# Nanobody replacements against a CHC2 zinc finger protein

The target was the CHC2 zinc finger domain-containing protein from Limosilactobacillus fermentum.

Target sequence: MVKDNNYVEQLKGMLPQYLDILGVSTKRPFKCLNPNHMDKTPSMSFDAKDGRHVHCFGCGATLDIFDLIAVNELKSPVIDGPDGKPKVEYSFSEAYNKILQVFNVDAKPILKVNINSLKMNERAN

Starting nanobody, numbered sequentially along the chain: QVQLVESGGGLVQAGGSLRLSCAASGRSISDYFMGWFRQAPGKERESVAAIDRSLGHTHYADSVKGRFTISRDNSKNTVYLQMNSLKPEDTAVYYCAALDFSLPGGRYGYNYWGQGTQVTVSS

Backbone model:
Amino acid sequence: MVKDNNYVEQLKGMLPQYLDILGVSTKRPFKCLNPNHMDKTPSMSFDAKDGRHVHCFGCGATLDIFDLIAVNELKSPVIDGPDGKPKVEYSFSEAYNKILQVFNVDAKPILKVNINSLKMNERAN
Amino acid sequence: QVQLVESGGGLVQAGGSLRLSCAASGRSISDYFMGWFRQAPGKERESVAAIDRSLGHTHYADSVKGRFTISRDNSKNTVYLQMNSLKPEDTAVYYCAALDFSLPGGRYGYNYWGQGTQVTVSS
């Protein structure tokens, strides 16, 4: 349904609330949330301008709420992405459902749509 | 797209100070996470300092904490790195970089890079 995409954007805006659950203050830098980065001093900060990302100046990780849910709740691996930028590997539907559980929100069905689907024209145009 | 030009490098004796400038053109630095990196001969490029675009939080490598200060002046579209108590180990090419979250990943997570400015600290 069309509402699923709008709902996803709303969930991305809940990053500050998730950081509160993790005990992380957004008022100051904090230790990097990439489990592969063992920093001794805080290297990560919350981007208050967009409200949707945290960024580590040490390892380069830029993570949204789906990434953090995948890492902390689903124990998803962080791998080297393009050009060495850390990337969290996860199933979108699993992360989405986990966010709903964490925030105690009624689950909404997520259509498992293969984006390389056979429909060439109409919605992709 | 933003273009970055560093300046202020040079030769300085240990214990001295330098101030690096990173002049930006094309877009406002207020839209980017700004960082300073350095690369010594035969070593990997490493992060030195960064300043976020929202609250102005600053981040420093342990090796420079207390000696270096990053700042930005949005009205001049310029980022600075004040380097005090310089050591021979600070000798490197220093690079300014900007991060735009809307773009695919770049080197060390940053998308735009300056050409670099040489800093040489003699003992």

All structures and binding outcomes here were computed, and none has experimental support.

## Binder loops CDR2 and CDR3

The first candidate had lysine in place of binder Arg53, in CDR2. The starting design, the initial baseline, could not be reliably placed on the target, so the arginine's partners were unknown. The prediction was a regression from the baseline. The candidate's placement was also uncertain, but positive charge alone seemed insufficient here.

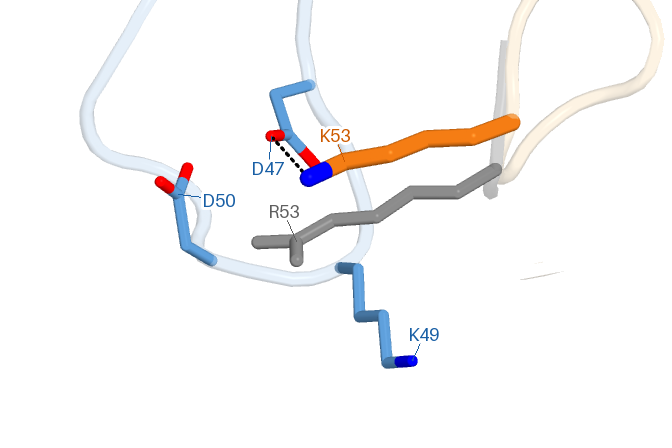
Lysine (orange) in place of binder Arg53 (gray), with target Asp47, Lys49 and Asp50 in blue. Only one of the repeated predictions is pictured each time, with dashes for its possible hydrogen bonds; the text goes by what most predictions agree on, which may be fewer bonds.

Next came glycine in place of binder Asp52, whose contacts were likewise unknown. This was computed to be unfavorable. No dependable pose emerged, though glycine may have loosened a loop that aspartate helped shape.

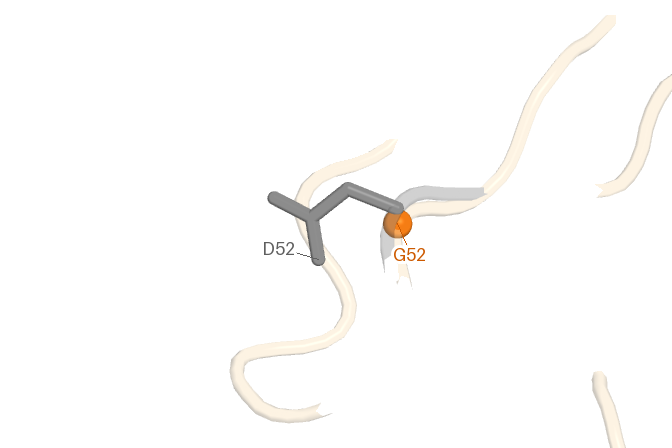
Glycine in place of binder Asp52, with the old binder laid onto the new pose.

In CDR3, lysine went in place of binder Tyr110, which had no assignable partners. The lysine form was predicted to grip the target less tightly. Its position remained unresolved, so contacts could not explain the result.

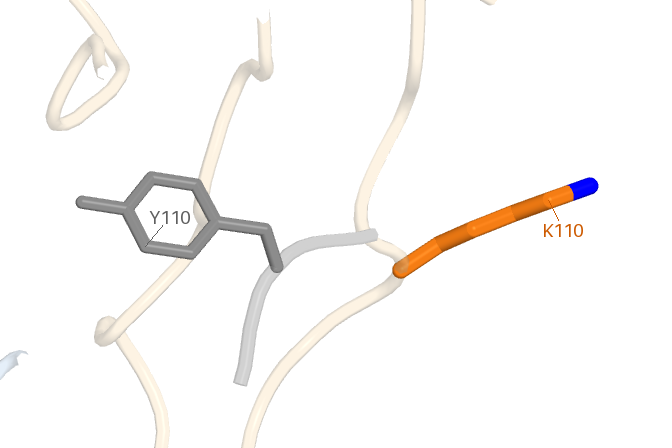
Lysine in place of binder Tyr110, with the old binder overlaid on the new pose.

Tryptophan was tried in place of binder Tyr108, another CDR3 residue with unknown contacts. The replacement boosted predicted affinity and became the baseline. The complex now had a credible pose, yet Trp108 made no consistent target contact in it. The larger ring may have helped indirectly by settling the loop.

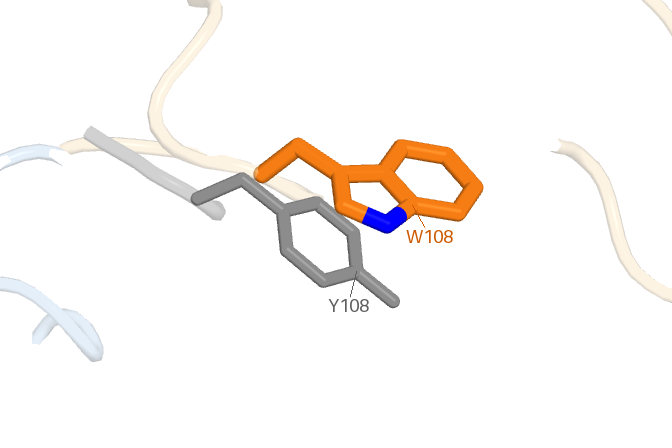
Tryptophan in place of binder Tyr108, with no target residue near enough to draw.

## CDR2 and the surface around target Ser45

Methionine went in place of binder Asp52, which grazed target Ser45 and Phe57 in the new baseline. The expectation from modelling was much weaker binding. The pose became unreliable, and such light contacts hardly explained so large a loss.

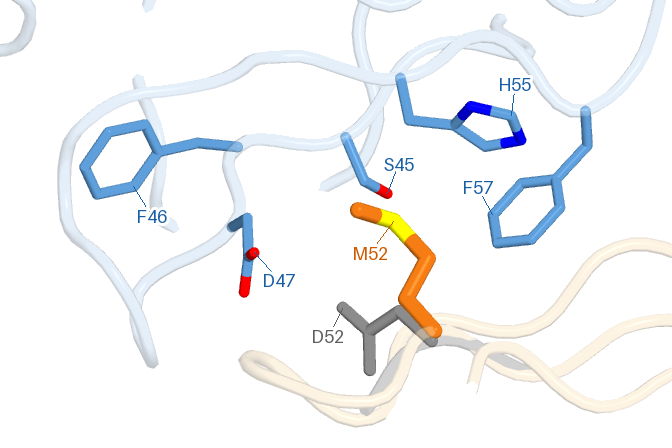
Methionine in place of binder Asp52, laid onto the earlier pose near target Ser45, Asp47 and Phe57.

Histidine was tried in place of binder Arg53, which lay against target Asp47 and Lys49 and formed salt bridges with target Asp47 and Asp50. According to the structural model, binding decreased sharply. No trustworthy pose remained. Histidine, shorter and mostly neutral, probably could not reproduce the way arginine's broad, charged tip engaged those carboxylates.

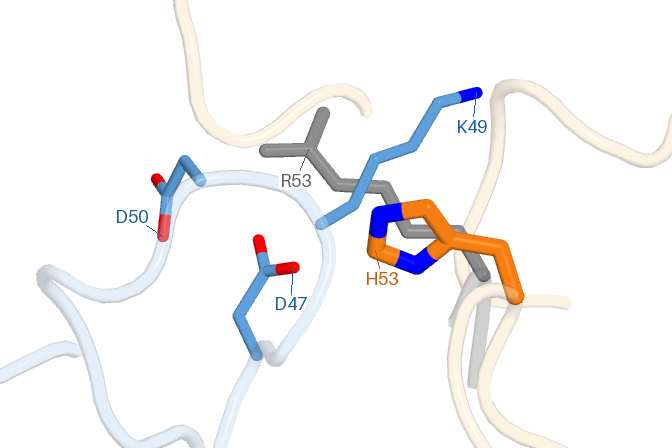
Histidine in place of binder Arg53, beside target Asp47, Lys49 and Asp50.

Another candidate put tyrosine in place of binder Asp52, again at the edge of target Ser45 and Phe57. It was a large predicted regression from the baseline, and its contacts could not be assigned. Since glycine, methionine and tyrosine all lost ground, the loop may have depended on a short, polar side chain here.

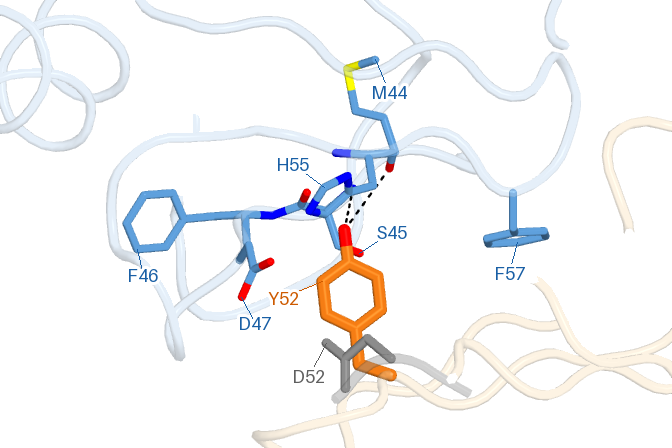
Tyrosine in place of binder Asp52, near target Met44, Ser45 and Phe57.

Serine went in place of binder His57, which rested on target Arg28 and Pro29 and hydrogen-bonded to target Ser45 and the backbone of target Lys27. The computed effect was strongly unfavorable. The binder could no longer be placed with confidence. Serine can form hydrogen bonds, but it presumably lacked the ring's reach and packing surface.

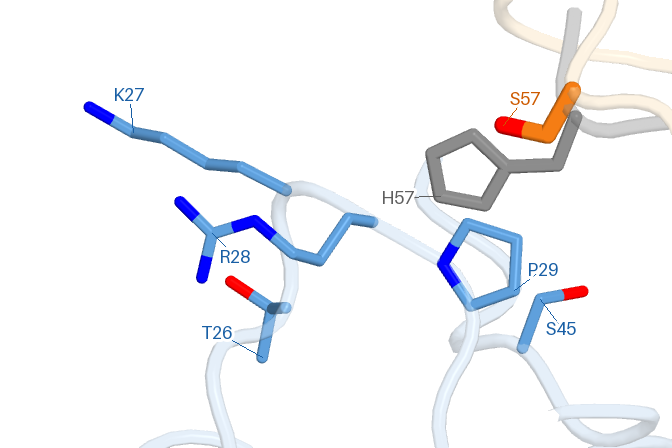
Serine in place of binder His57, with target Lys27, Arg28, Pro29 and Ser45.

## Rings and arginines across the binding face

In CDR1, tryptophan went in place of binder Phe33, which sat against target Asp47, His55 and Phe57. The tryptophan form was predicted to grip the target far more tightly and was carried forward with Trp108. Trp33 lay against target Ser45, Asp47 and His55 and hydrogen-bonded to that aspartate, while binder His59 gained contact with target Met44. The indole likely suited this partly polar patch because it combines a flat face with an NH donor, which phenylalanine lacks.

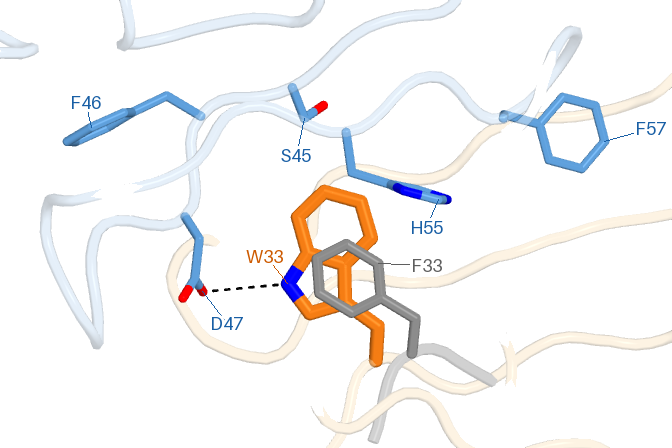
Tryptophan in place of binder Phe33, among target Ser45, Asp47, His55 and Phe57.

Phenylalanine was tried in place of binder His57, which still hydrogen-bonded to the target's Lys27 backbone and Ser45 and leaned on its Arg28, Pro29 and Ser45. The replacement compromised predicted affinity. The new ring touched target Lys27, Arg28 and Pro29 without hydrogen bonds, and binder His59 lost target Met44. Together with the serine result, this suggested that the position needed both a ring and polar atoms.

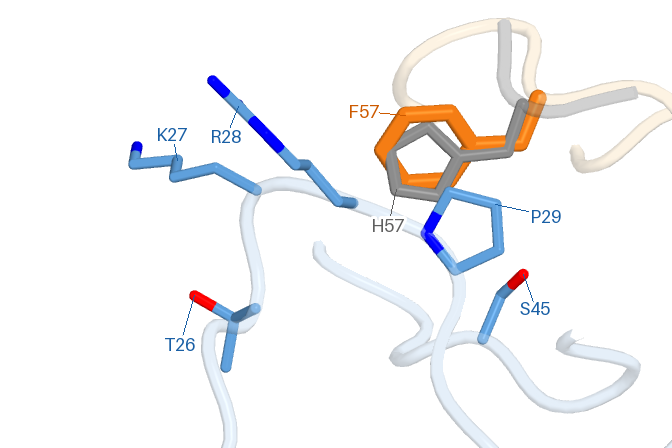
Phenylalanine in place of binder His57, near target Lys27, Arg28, Pro29 and Ser45.

Asparagine went in place of binder His59, a CDR2 residue that contacted target Pro29, Ser43, Met44 and Phe57 and hydrogen-bonded to target Ser45. Binding was expected to weaken. Asn59 kept target Ser43 and Phe57 but lost the rest. Binder His57 gained packing against target Lys27, apparently too little to make up for the missing imidazole.

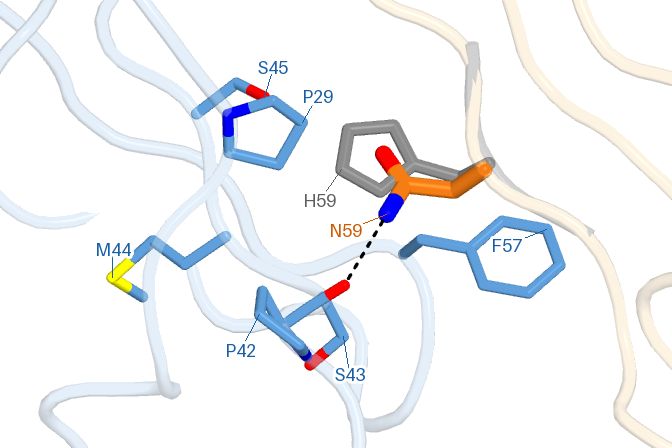
Asparagine in place of binder His59, with target Pro29, Ser43, Met44, Ser45 and Phe57.

In CDR3, glutamate was tried in place of binder Arg107, which only brushed target Gly58, Cys59, Asp83 and Gly84. In the structural model, binding decreased. Glu107 found no lasting partner. Repulsion from target Asp83 was a possible cause, but the contacts did not establish one.

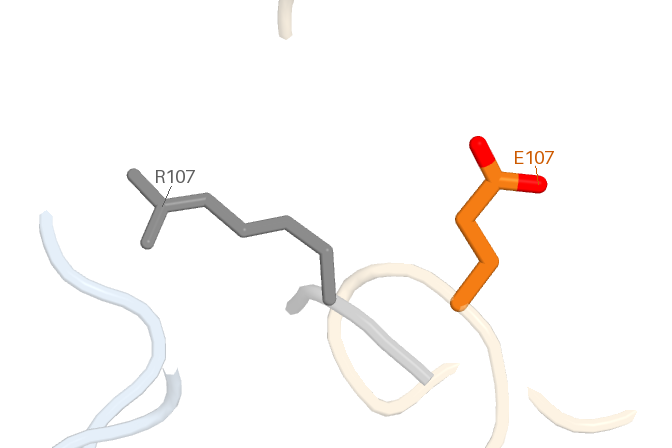
Glutamate in place of binder Arg107, with the old binder superposed on the new pose.

Glutamine went in place of binder Arg53, still resting on target Asp47 and Lys49 and salt-bridged to target Asp47 and Asp50. The prediction was a steep regression from the baseline, with no dependable pose. Glutamine cannot form salt bridges, and since lysine and histidine also fared worse, arginine's shape probably mattered along with its charge.

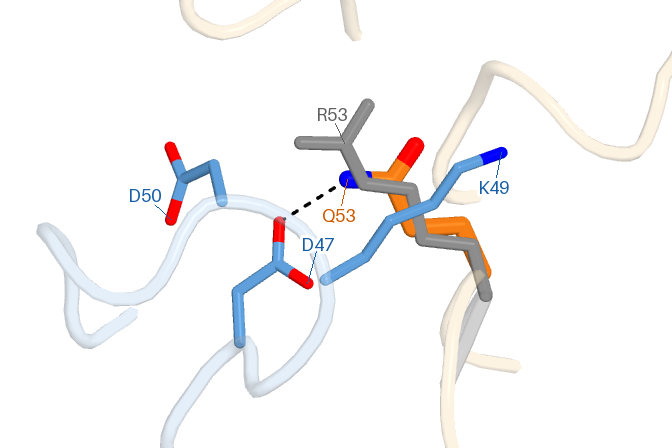
Glutamine in place of binder Arg53, beside target Asp47, Lys49 and Asp50.

## The C-terminal side of CDR3

Aspartate was tried in place of binder Asn111, which had no persistent target contact. The computed effect was favorable, and Asp111 joined Trp33 and Trp108 in the baseline. It made no steady contact either, but the pose shifted. Framework Ser47 of the binder gained a hydrogen bond to the backbone of target Phe57, and binder Gly106 paired backbone to backbone with target Thr62.

In exchange, binder Ser54 lost its hydrogen bond to the backbone of target Ala48, and binder His57 lost its bond to target Lys27 and its packing on target Arg28. Binder Arg53 also came close to the like charge of target Lys49. The benefit was presumably indirect, arising from how the binder was seated.

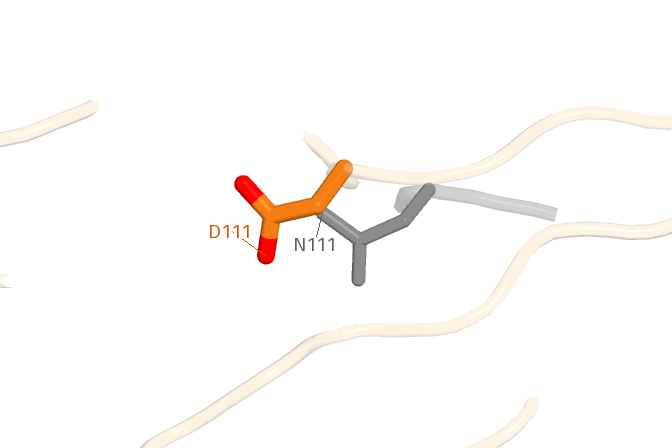
Aspartate in place of binder Asn111, with no target residue close enough to show.

Asparagine went in place of binder Tyr110, which lay against target His55. This form was predicted to grip the target far less tightly. Its pose was unresolved, and a small amide was probably a poor substitute for a ring against the histidine.

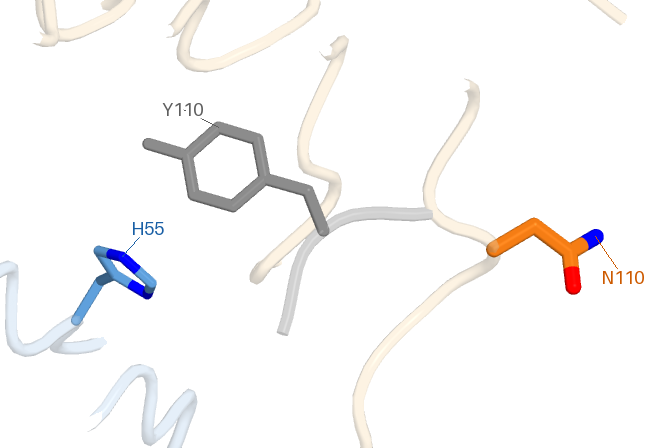
Asparagine in place of binder Tyr110, laid onto the earlier pose beside target His55.

Arginine was then tried in place of binder Tyr110, at the same contact with target His55. The replacement severely compromised predicted affinity, again leaving no reliable pose. The lysine, asparagine and arginine results together suggested that neither length nor polarity could stand in for the aromatic ring.

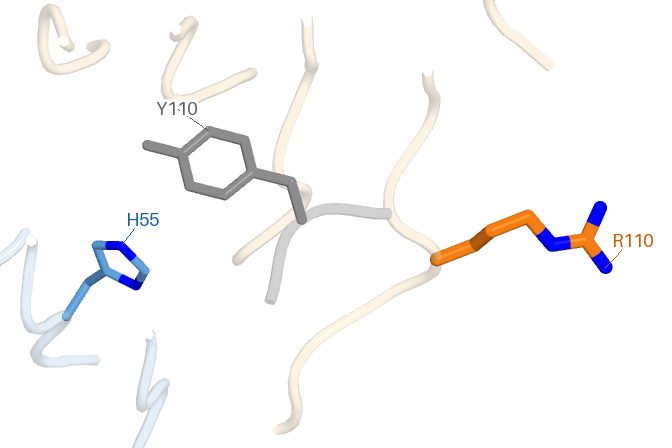
Arginine in place of binder Tyr110, overlaid on the earlier pose next to target His55.

Histidine went in place of binder Gly106, whose backbone hydrogen-bonded to target Asp67 and the backbone of target Thr62. The expected result was weaker binding. His106 bonded to target Asp67, but the Thr62 pairing disappeared, and binder Trp108 lost contact with target Lys87 and Val88. Binder His57 regained target Lys27 and Arg28, and binder His59 picked up target Ser43. Glycine's flexibility had probably let CDR3 lie closer to the target strand.

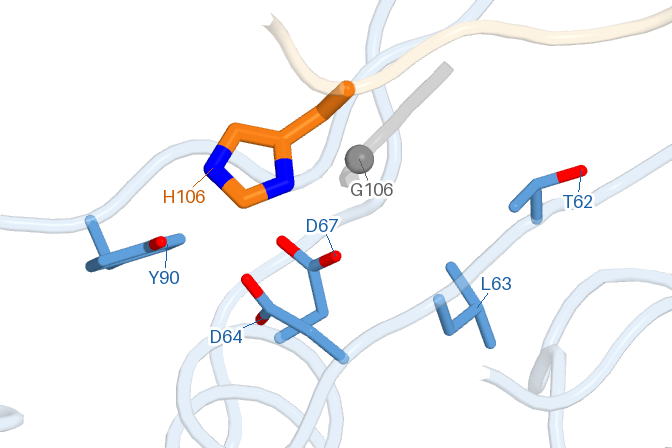
Histidine in place of binder Gly106, near target Thr62, Leu63, Asp64 and Asp67.

## The whole interface

The best design carried tryptophan in place of Phe33, tryptophan in place of Tyr108 and aspartate in place of Asn111. It had a confidently modelled interface and was predicted to bind far better than the start.

Final sequence: QVQLVESGGGLVQAGGSLRLSCAASGRSISDYWMGWFRQAPGKERESVAAIDRSLGHTHYADSVKGRFTISRDNSKNTVYLQMNSLKPEDTAVYYCAALDFSLPGGRWGYDYWGQGTQVTVSS

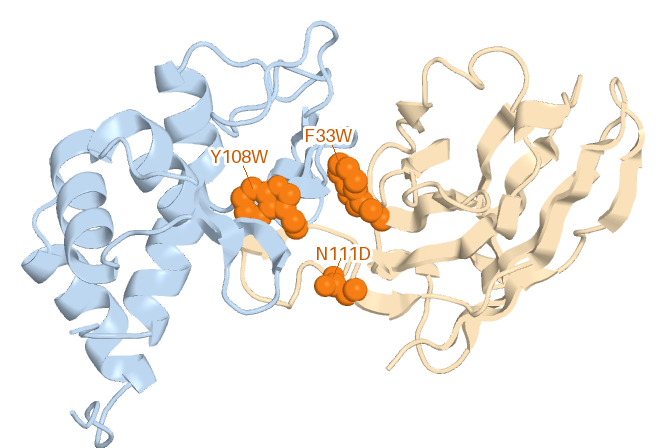
The final complex, with the target pale blue, the binder pale orange and side chains that differ from the start as orange spheres.

Around target Asp47 and His55, the predictions favored a binder with a hydrogen-bonding ring at Trp33, an aromatic side chain at Tyr110, and Arg53 for salt bridges to target Asp47 and Asp50. Binder Leu99 and Phe101 added packing on target His55, and binder Asp31 paired with target Lys49, though these were never varied. Nearby, binder His59 supplied a polar ring for target Pro29, Ser45 and Phe57.

Along target Gly60 to Thr62, the predictions favored backbone pairing through binder Gly106, Arg107 and Gly109. Bulky binder Trp108 ended up on a largely hydrophobic patch that included target Leu63, Val78, Pro86 and Val88. Binder Asp52, His57 and Asp111 were also preferred, despite having no clear contacts in the final model.

On these predictions, the binder changes to avoid were replacing Asp52 or Arg53, removing the ring at position 110, giving up the polar rings at 57 and 59, reversing the charge at 107 and adding bulk at 106.